# Side-chain replacements in a nanobody against an Umbelopsis protein

## The starting interface

The starting design was a 121-residue nanobody modelled against a ribosomal protein/NADH dehydrogenase domain-containing protein from Umbelopsis. All structures and binding verdicts were computed, not measured.

Target sequence: MSTQKILSRLQSGLGAAKLSPNITKISVSLATKGKNECAGARHFIKEDLPGVQYNNPAVEYEIIKSPEAAVKPVLTVSFADQSTKTIDLARQQSSSICKQLLEIAA

Starting nanobody: EVQLVESGGGLVQAGGSLRLSCAASGRTDGVQAMGWFRQAPGKERTFVARIQFIVGITYYADSVKGRFTISRDNAKNTVYLQMNSLKPEDTAIYYCAADLDFYDSDEYNYWGQGTQVTVSS

Predicted structure:
Amino acid sequence: MSTQKILSRLQSGLGAAKLSPNITKISVSLATKGKNECAGARHFIKEDLPGVQYNNPAVEYEIIKSPEAAVKPVLTVSFADQSTKTIDLARQQSSSICKQLLEIAA
Amino acid sequence: EVQLVESGGGLVQAGGSLRLSCAASGRTDGVQAMGWFRQAPGKERTFVARIQFIVGITYYADSVKGRFTISRDNAKNTVYLQMNSLKPEDTAIYYCAADLDFYDSDEYNYWGQGTQVTVSS
Repeated sequence: MSTQKILSRLQSGLGAAKLSPNITKISVSLATKGKNECAGARHFIKEDLPGVQYNNPAVEYEIIKSPEAAVKPVLTVSFADQSTKTIDLARQQSSSICKQLLEIAA
Repeated sequence: EVQLVESGGGLVQAGGSLRLSCAASGRTDGVQAMGWFRQAPGKERTFVARIQFIVGITYYADSVKGRFTISRDNAKNTVYLQMNSLKPEDTAIYYCAADLDFYDSDEYNYWGQGTQVTVSS
């Protein structure tokens, strides 16, 4: 996929929104194989998160990959006051994950 | 036609730190991400870290979370792996790899020769 096609995709979709300036970091941890519990989370980090980063470049983005199938998928949002908020991602669709992130980040 | 050269490996005591570097040269304009893998003697090569060049998202194996940090020099085709709180189980040959694919995948297109990291107890 060309750089131009990649950039075009990053400017559209559910992740193309501005987050609150108080957010400093977004971290997603998940199992990379096994059950469907992480399927929505895997789709979210592949298809939506890059758009979030592109539209909110001051925020740090990290993904923690585990080979252990039993690991539950979790999204963690860090704020400037060093507080955090977590979302359980198990068995969620990526659109629901993105909506919840935007609600927390408002 | 991308060449990767790792440096910074060595012997260090448990609890110590090392910083690995990987310089990419050649036809690097298509590289979308770079990463680190490691291979202990008699074991399969395993994922350690990745950084995506366009969006800056970082990826880590759970086993190195909070201890290792991947970073990139924006002006150069060089990535770093800062390894803190090293443990004997981190002992391995560390390989730099370059990926032409924007999306995270199990396959990287180019590989370095590796640098040895040995952590003594």

Residues were numbered sequentially along each chain, without an antibody scheme. The nanobody's Thr58, Tyr60 and Asp62 formed backbone hydrogen bonds along a target strand, at Tyr61, Ile63 and Lys65. In CDR2, Ile54, Val55 and Ile57 lay against the target's helices. From CDR3, Phe102 met target Ile6 and Pro50, Tyr103 reached target Arg9, and Asp104 formed a salt bridge with target Lys65.

Each nanobody mutant was built from, and compared with, the incumbent, meaning the best design so far.

## CDR3 and the pocket between helix and strand

Y103P removed a tyrosine that hydrogen-bonded to target Arg9 and rested on Lys46. Of the two designs, the incumbent was by far the better predicted binder. The mutant could not be placed reliably on the target. Proline cannot supply the hydrogen bond and may also have distorted the loop.

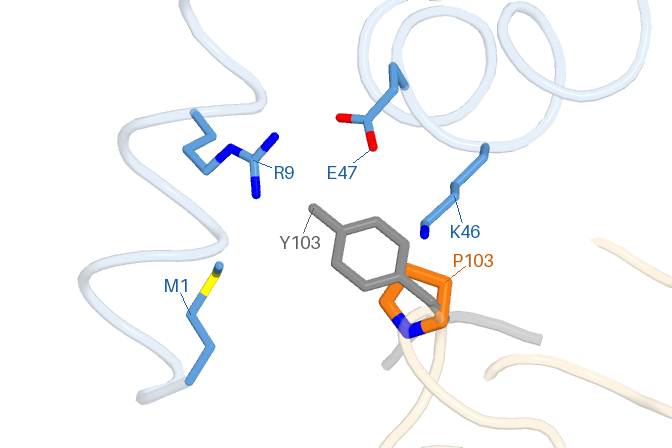
Y103P overlaid on the earlier pose, with the old side chain gray, the new one orange, and target residues including Arg9 and Lys46 blue. The close-ups each come from a single predicted structure, whose polar contacts are dashed; a bond that most other predictions lack is treated as absent in the text.

I57V shortened a side chain lodged among target Leu49, Pro50 and Gln53 on a helix and Tyr61 and Ile63 on the strand. The computed verdict was a severely impaired binder. Valine reached only Gln53 and Ile63, and nanobody Thr58 lost its backbone pairing with Tyr61. One methyl group apparently mattered for filling this pocket.

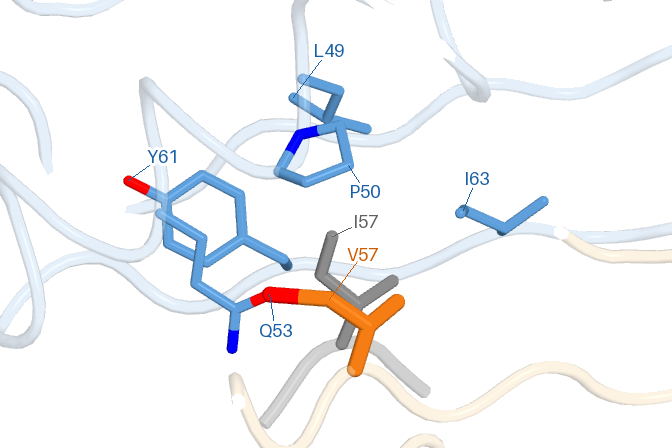
I57V among target Leu49, Pro50, Gln53, Tyr61 and Ile63.

Y103F took the hydroxyl off the tyrosine that contacted target Arg9 and Lys46. The calculation suggested poorer binding. The ring still lay against Lys46, but the hydrogen bond was gone, implying that Arg9 was better served by a polar partner.

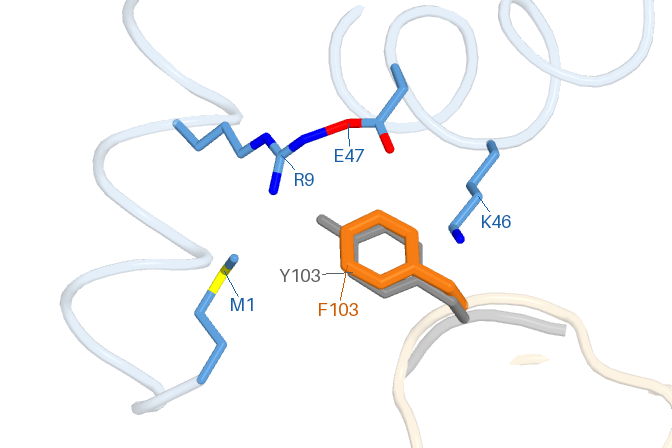
Y103F beside target Arg9 and Lys46.

E107D shortened a CDR3 acid that had no stable contact with the target. The mutant was predicted to be the stronger binder and became the incumbent. Asp107 had no stable contact either, so the interface did not explain the gain.

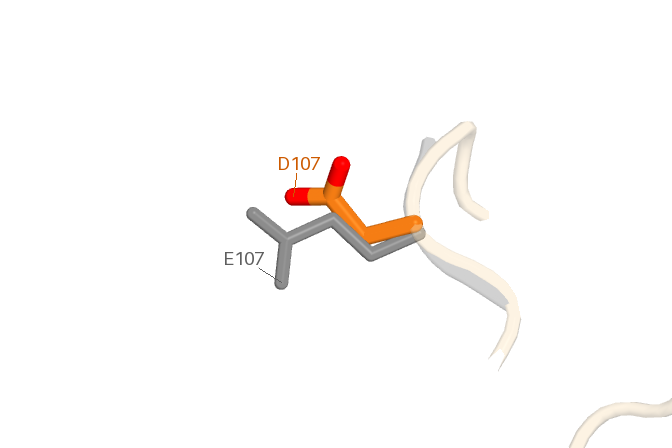
E107D, with no target residue near enough to draw.

G56N/Y103D replaced a CDR2 glycine that grazed target Tyr61 and the tyrosine facing target Arg9 and Lys46. According to the prediction, this mutant bound better than the incumbent, and both replacements were carried forward. Asp103 formed a salt bridge with Arg9 while staying against Lys46. Asn56 made a backbone hydrogen bond to target Gln53, as nanobody Val55 lost its own. Charge pairing plausibly helped, but neither replacement was tested alone.

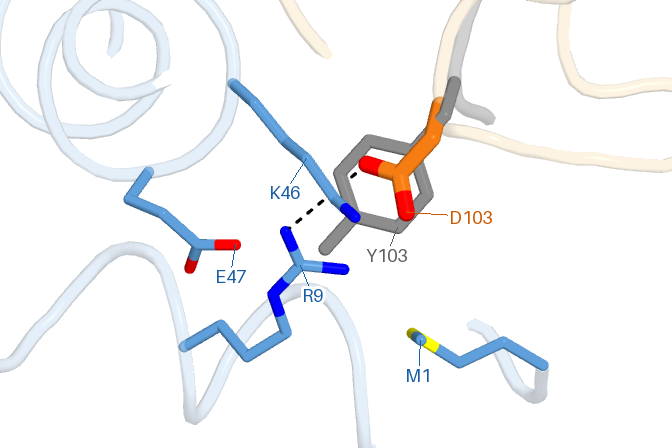
Y103D beside target Arg9 and Lys46.

I57E put an acid in place of the isoleucine spanning target Leu49, Pro50, Gln53, Tyr61 and Ile63. Between mutant and incumbent, the prediction heavily favored the incumbent. No dependable pose emerged, probably because burying a carboxylate in this largely nonpolar pocket is costly.

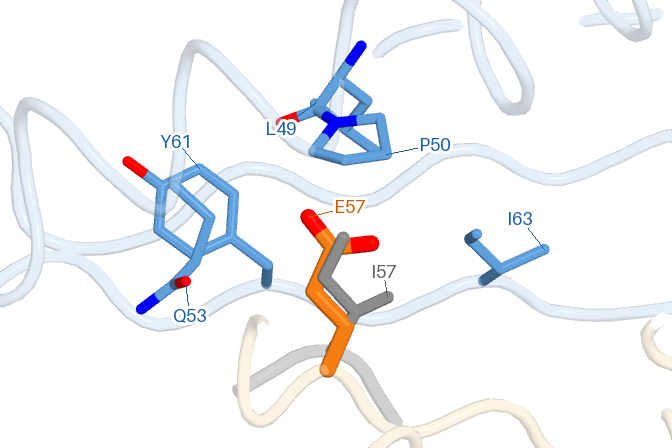
I57E overlaid on the earlier pose, among target Leu49, Pro50, Gln53, Tyr61 and Ile63.

## The N-terminal helix and the interface margins

I54Y/I57V enlarged the residue resting on target Ile6 and shortened the one in the pocket between helix and strand. The result was a greatly impaired predicted binder, with no reliable pose. I57V had been damaging by itself, so the effect of the tyrosine remained unknown.

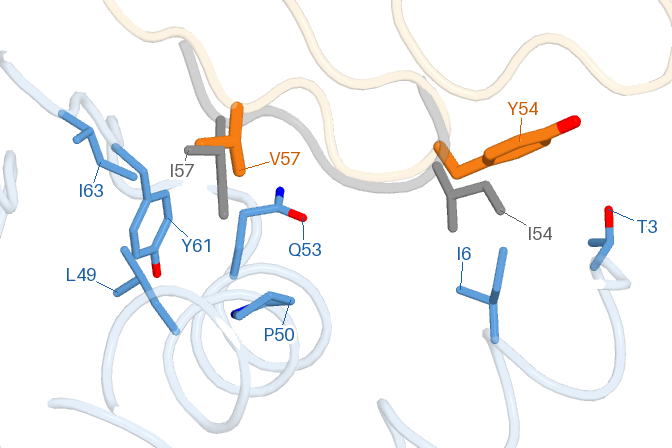
I54Y/I57V overlaid on the earlier pose, near target Ile6, Pro50, Gln53 and Ile63.

D106N neutralized a CDR3 aspartate that formed a salt bridge with target Lys33 in the incumbent. Modelling suggested much poorer binding, and the mutant's position on the target was uncertain. Because asparagine nearly matches aspartate in shape, the lost charge was the likely cause.

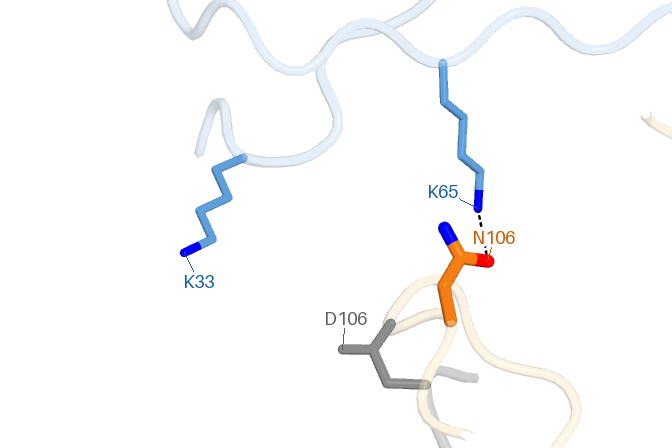
D106N with target Lys33 and Lys65.

I54L/N56T altered the residue touching target Ile6 and the one whose backbone bonded to target Gln53. The mutant was predicted to be neither stronger nor weaker, and the incumbent stayed. Leu54 reached target Leu7 and Leu10 as well as Ile6, without evident net benefit. Thr56 kept the Gln53 bond, as might be expected of a backbone interaction.

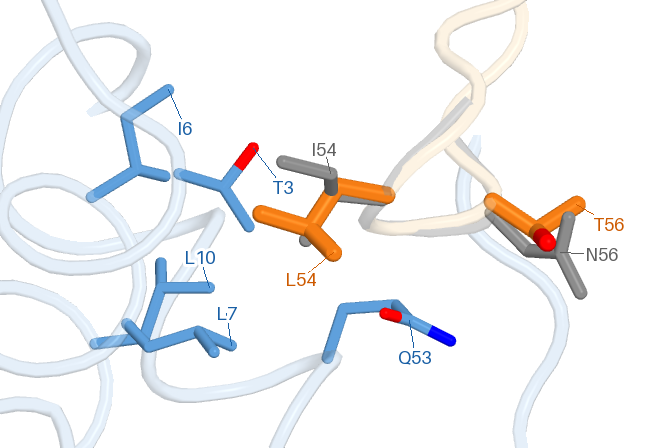
I54L/N56T near target Ile6, Leu7, Leu10 and Gln53.

F53W enlarged a CDR2 ring that made no lasting contact with the target. The prediction had it binding far worse than the incumbent. Trp53 made no lasting contact either, but nanobody Phe47 and Tyr59 came off target Lys65. Nanobody Asp62 also traded its hydrogen bond to target Ser66 for contact with Ile64. The larger ring may have shifted how the nanobody sat along the strand.

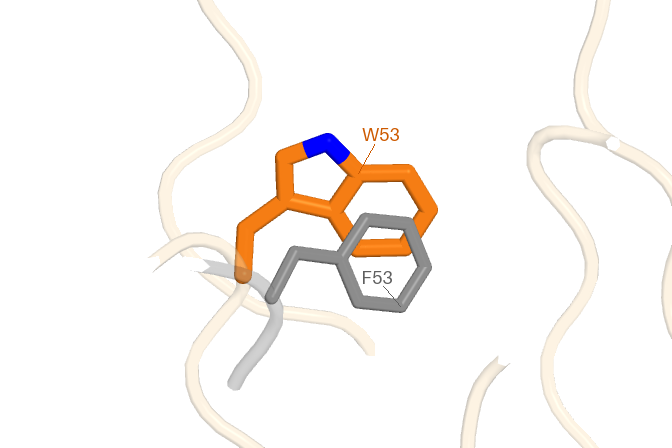
F53W, with no target residue close enough to show.

## The strand edge and the neighboring helical patch

T58R replaced a threonine that paired with the backbone of target Tyr61 and Ile63 and made a further hydrogen bond to the Tyr61 backbone. Of the two designs, the mutant was the better predicted binder, and it became the incumbent. Arg58 kept the pairing but lost the extra bond, so direct contacts did not account for the gain. Attraction to nearby target Glu62 was possible, although no salt bridge appeared.

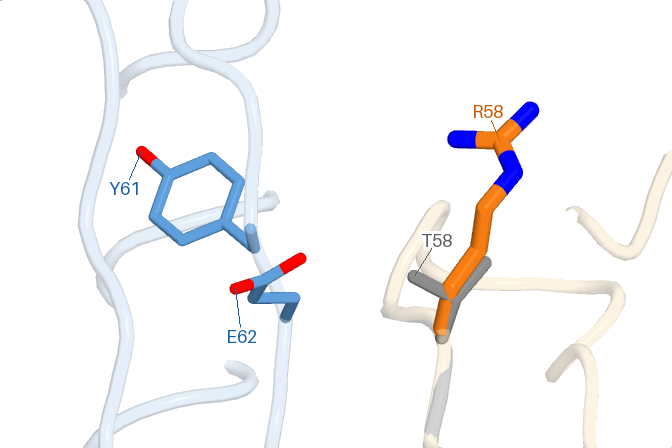
T58R beside target Tyr61 and Glu62.

V55L lengthened a valine seated on target Leu10, Pro50 and Gln53. The computed verdict was an impaired binder. Leucine lost Leu10, nanobody Asn56 lost its bond to Gln53, and nanobody Ile57 withdrew from target Leu49 and Pro50. The longer side chain probably pushed its neighbors out of place.

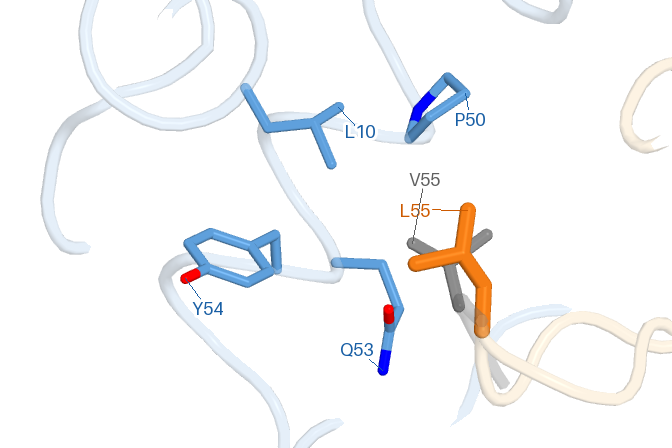
V55L against target Leu10, Pro50, Gln53 and Tyr54.

R58Q/D103L neutralized both the arginine paired with the target strand and the aspartate engaging target Arg9 and Lys46. The calculation pointed to much poorer binding. Gln58 preserved the backbone pairing and Leu103 still touched Lys46, but Arg9 lost both its salt bridge and its contact with nanobody Phe102. Disengagement from Arg9 likely contributed, though the two replacements were not separated.

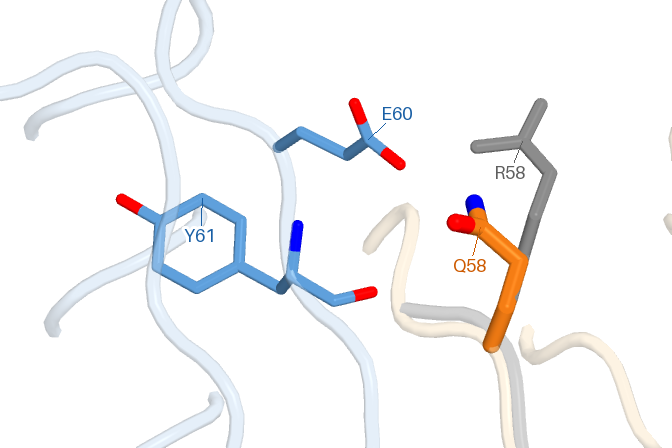
R58Q beside target Glu60 and Tyr61.

I54V/F102E trimmed the isoleucine on target Ile6 and put an acid in place of the ring covering target Ile6, Arg9 and Pro50. This mutant was the weaker predicted binder. Val54 touched target Thr3, Ile6 and Leu7, while Glu102 retained only Ile6. Nanobody Asp103 moved its salt bridge from Arg9 to target Lys46, and nanobody Val55 left target Gln53. Loss of the ring was a plausible but unisolated cause.

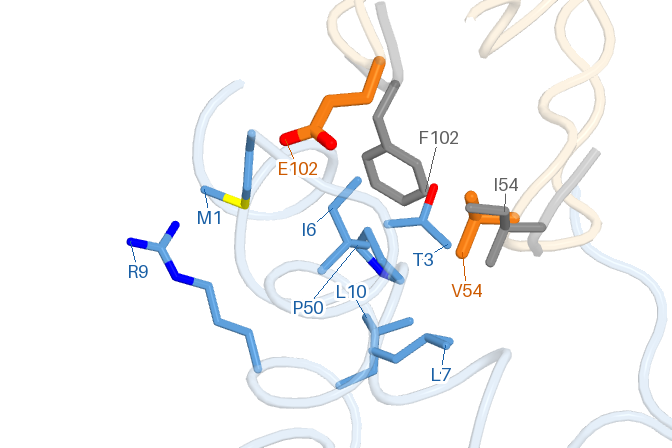
I54V/F102E near target Thr3, Ile6, Leu7, Arg9 and Pro50.

I57V/D106T shortened the pocket isoleucine and replaced an aspartate that by then only brushed target Lys65. According to the prediction, it bound worse than the incumbent. Val57 held target Gln53, Tyr61 and Ile63 but missed Leu49 and Pro50, and Thr106 had no stable contact. An underfilled pocket again fitted the result, leaving the threonine's share unclear.

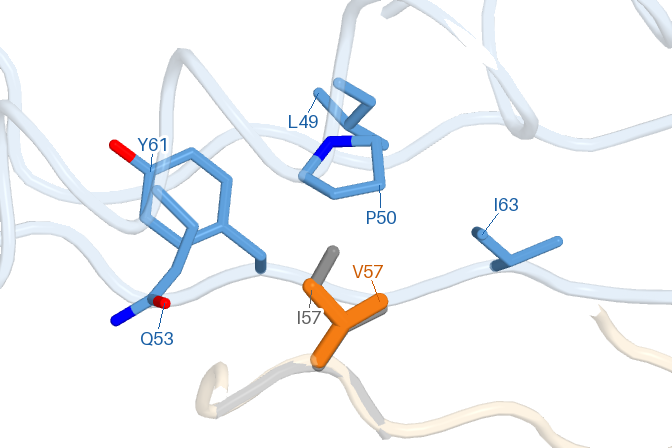
I57V with target Leu49, Pro50, Gln53, Tyr61 and Ile63.

R58S cut back the arginine whose backbone paired with target Tyr61 and Ile63. The incumbent was the better predicted binder of the two. Serine kept the same pairing, which suggested that arginine offered something beyond it, perhaps its charge or a greater tendency to adopt a strand conformation.

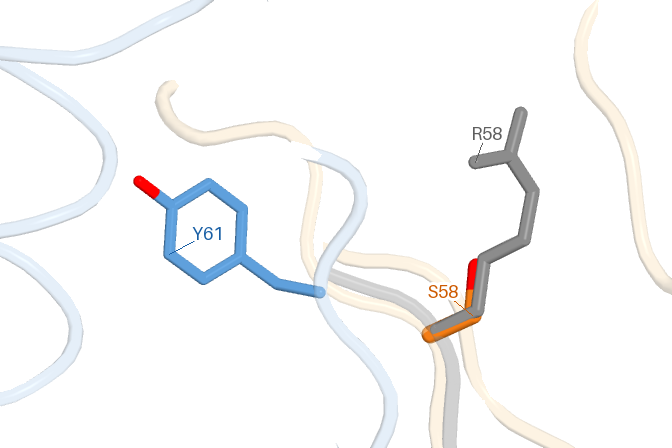
R58S beside target Tyr61.

## The nonpolar surface around target Pro50

V55D placed a charge where valine had met target Leu10, Pro50 and Gln53. The modelled outcome was a severely impaired binder that could not be positioned with confidence. Aspartate would probably have had to shed water against this surface with no positive partner to compensate.

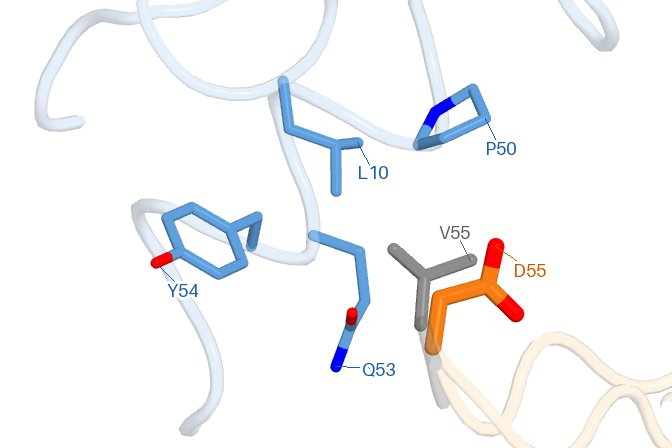
V55D overlaid on the earlier pose, against target Leu10, Pro50, Gln53 and Tyr54.

Y59F/F102H changed the tyrosine lying on target Ile63 and Lys65 and the phenylalanine on target Ile6, Arg9 and Pro50. Modelling indicated far poorer binding. Phe59 contacted target Ile45 and Ile63, and His102 only target Met1. Nanobody Asp62 lost its bond to target Ser66, and nanobody Asp103 again switched from Arg9 to Lys46. The more polar histidine may have suited the patch poorly, but either replacement could have contributed.

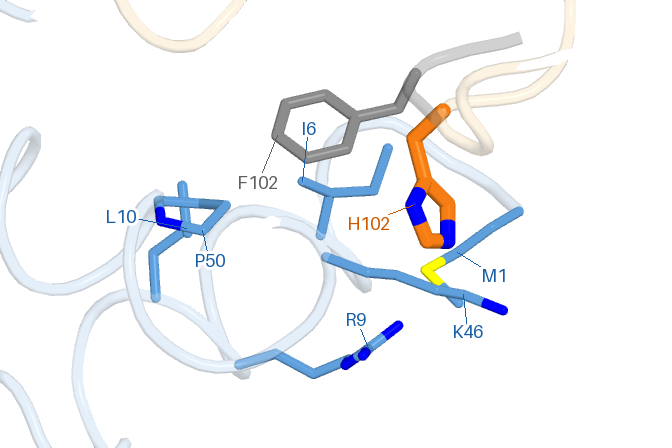
F102H near target Met1, Ile6, Arg9, Lys46 and Pro50.

F102W enlarged the same ring over target Ile6, Arg9 and Pro50. The mutant was predicted to be weaker than the incumbent. Tryptophan kept Ile6 and Pro50 but lost Arg9, and nanobody Asp103 once more turned to target Lys46. Every mutant at position 102 showed this switch, suggesting that phenylalanine helped hold Arg9 beside the aspartate.

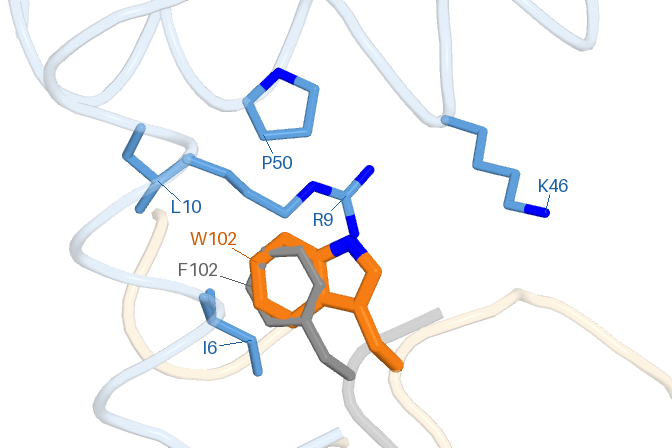
F102W near target Ile6, Arg9, Lys46 and Pro50.

## The interface as a whole

The best design was G56N/T58R/Y103D/E107D. It was predicted to bind far better than the starting nanobody, and its interface was modelled with confidence.

Final nanobody: EVQLVESGGGLVQAGGSLRLSCAASGRTDGVQAMGWFRQAPGKERTFVARIQFIVNIRYYADSVKGRFTISRDNAKNTVYLQMNSLKPEDTAIYYCAADLDFDDSDDYNYWGQGTQVTVSS

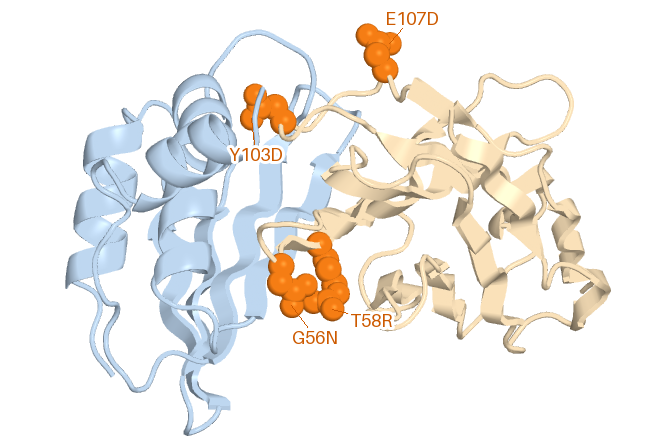
The final complex, with the target pale blue, the nanobody pale orange and the side chains changed from the start as orange spheres.

For this target, the predictions favored a binder that paired with the exposed strand through the backbone at positions 58, 60 and 62, and set closely fitted nonpolar side chains against the helices. Isoleucine suited position 57, valine position 55 and phenylalanine position 102. Arginine did better than threonine or serine at 58, while 54 and 56 together tolerated leucine and threonine.

In CDR3, the predictions favored a polar partner for target Arg9 at position 103, with aspartate, introduced alongside Asn56, in the best design. That design also kept the untested Asp104 against target Lys65. Aspartate was preferred at 106 and 107, although neither made a firm contact in the final complex.

The predictions argued against acids in the nonpolar core, a shorter side chain at 57, proline at 103, and added bulk at 53, 55 or 102. Even conservative replacements at the core positions lowered predicted binding, often while disturbing contacts made by neighboring residues.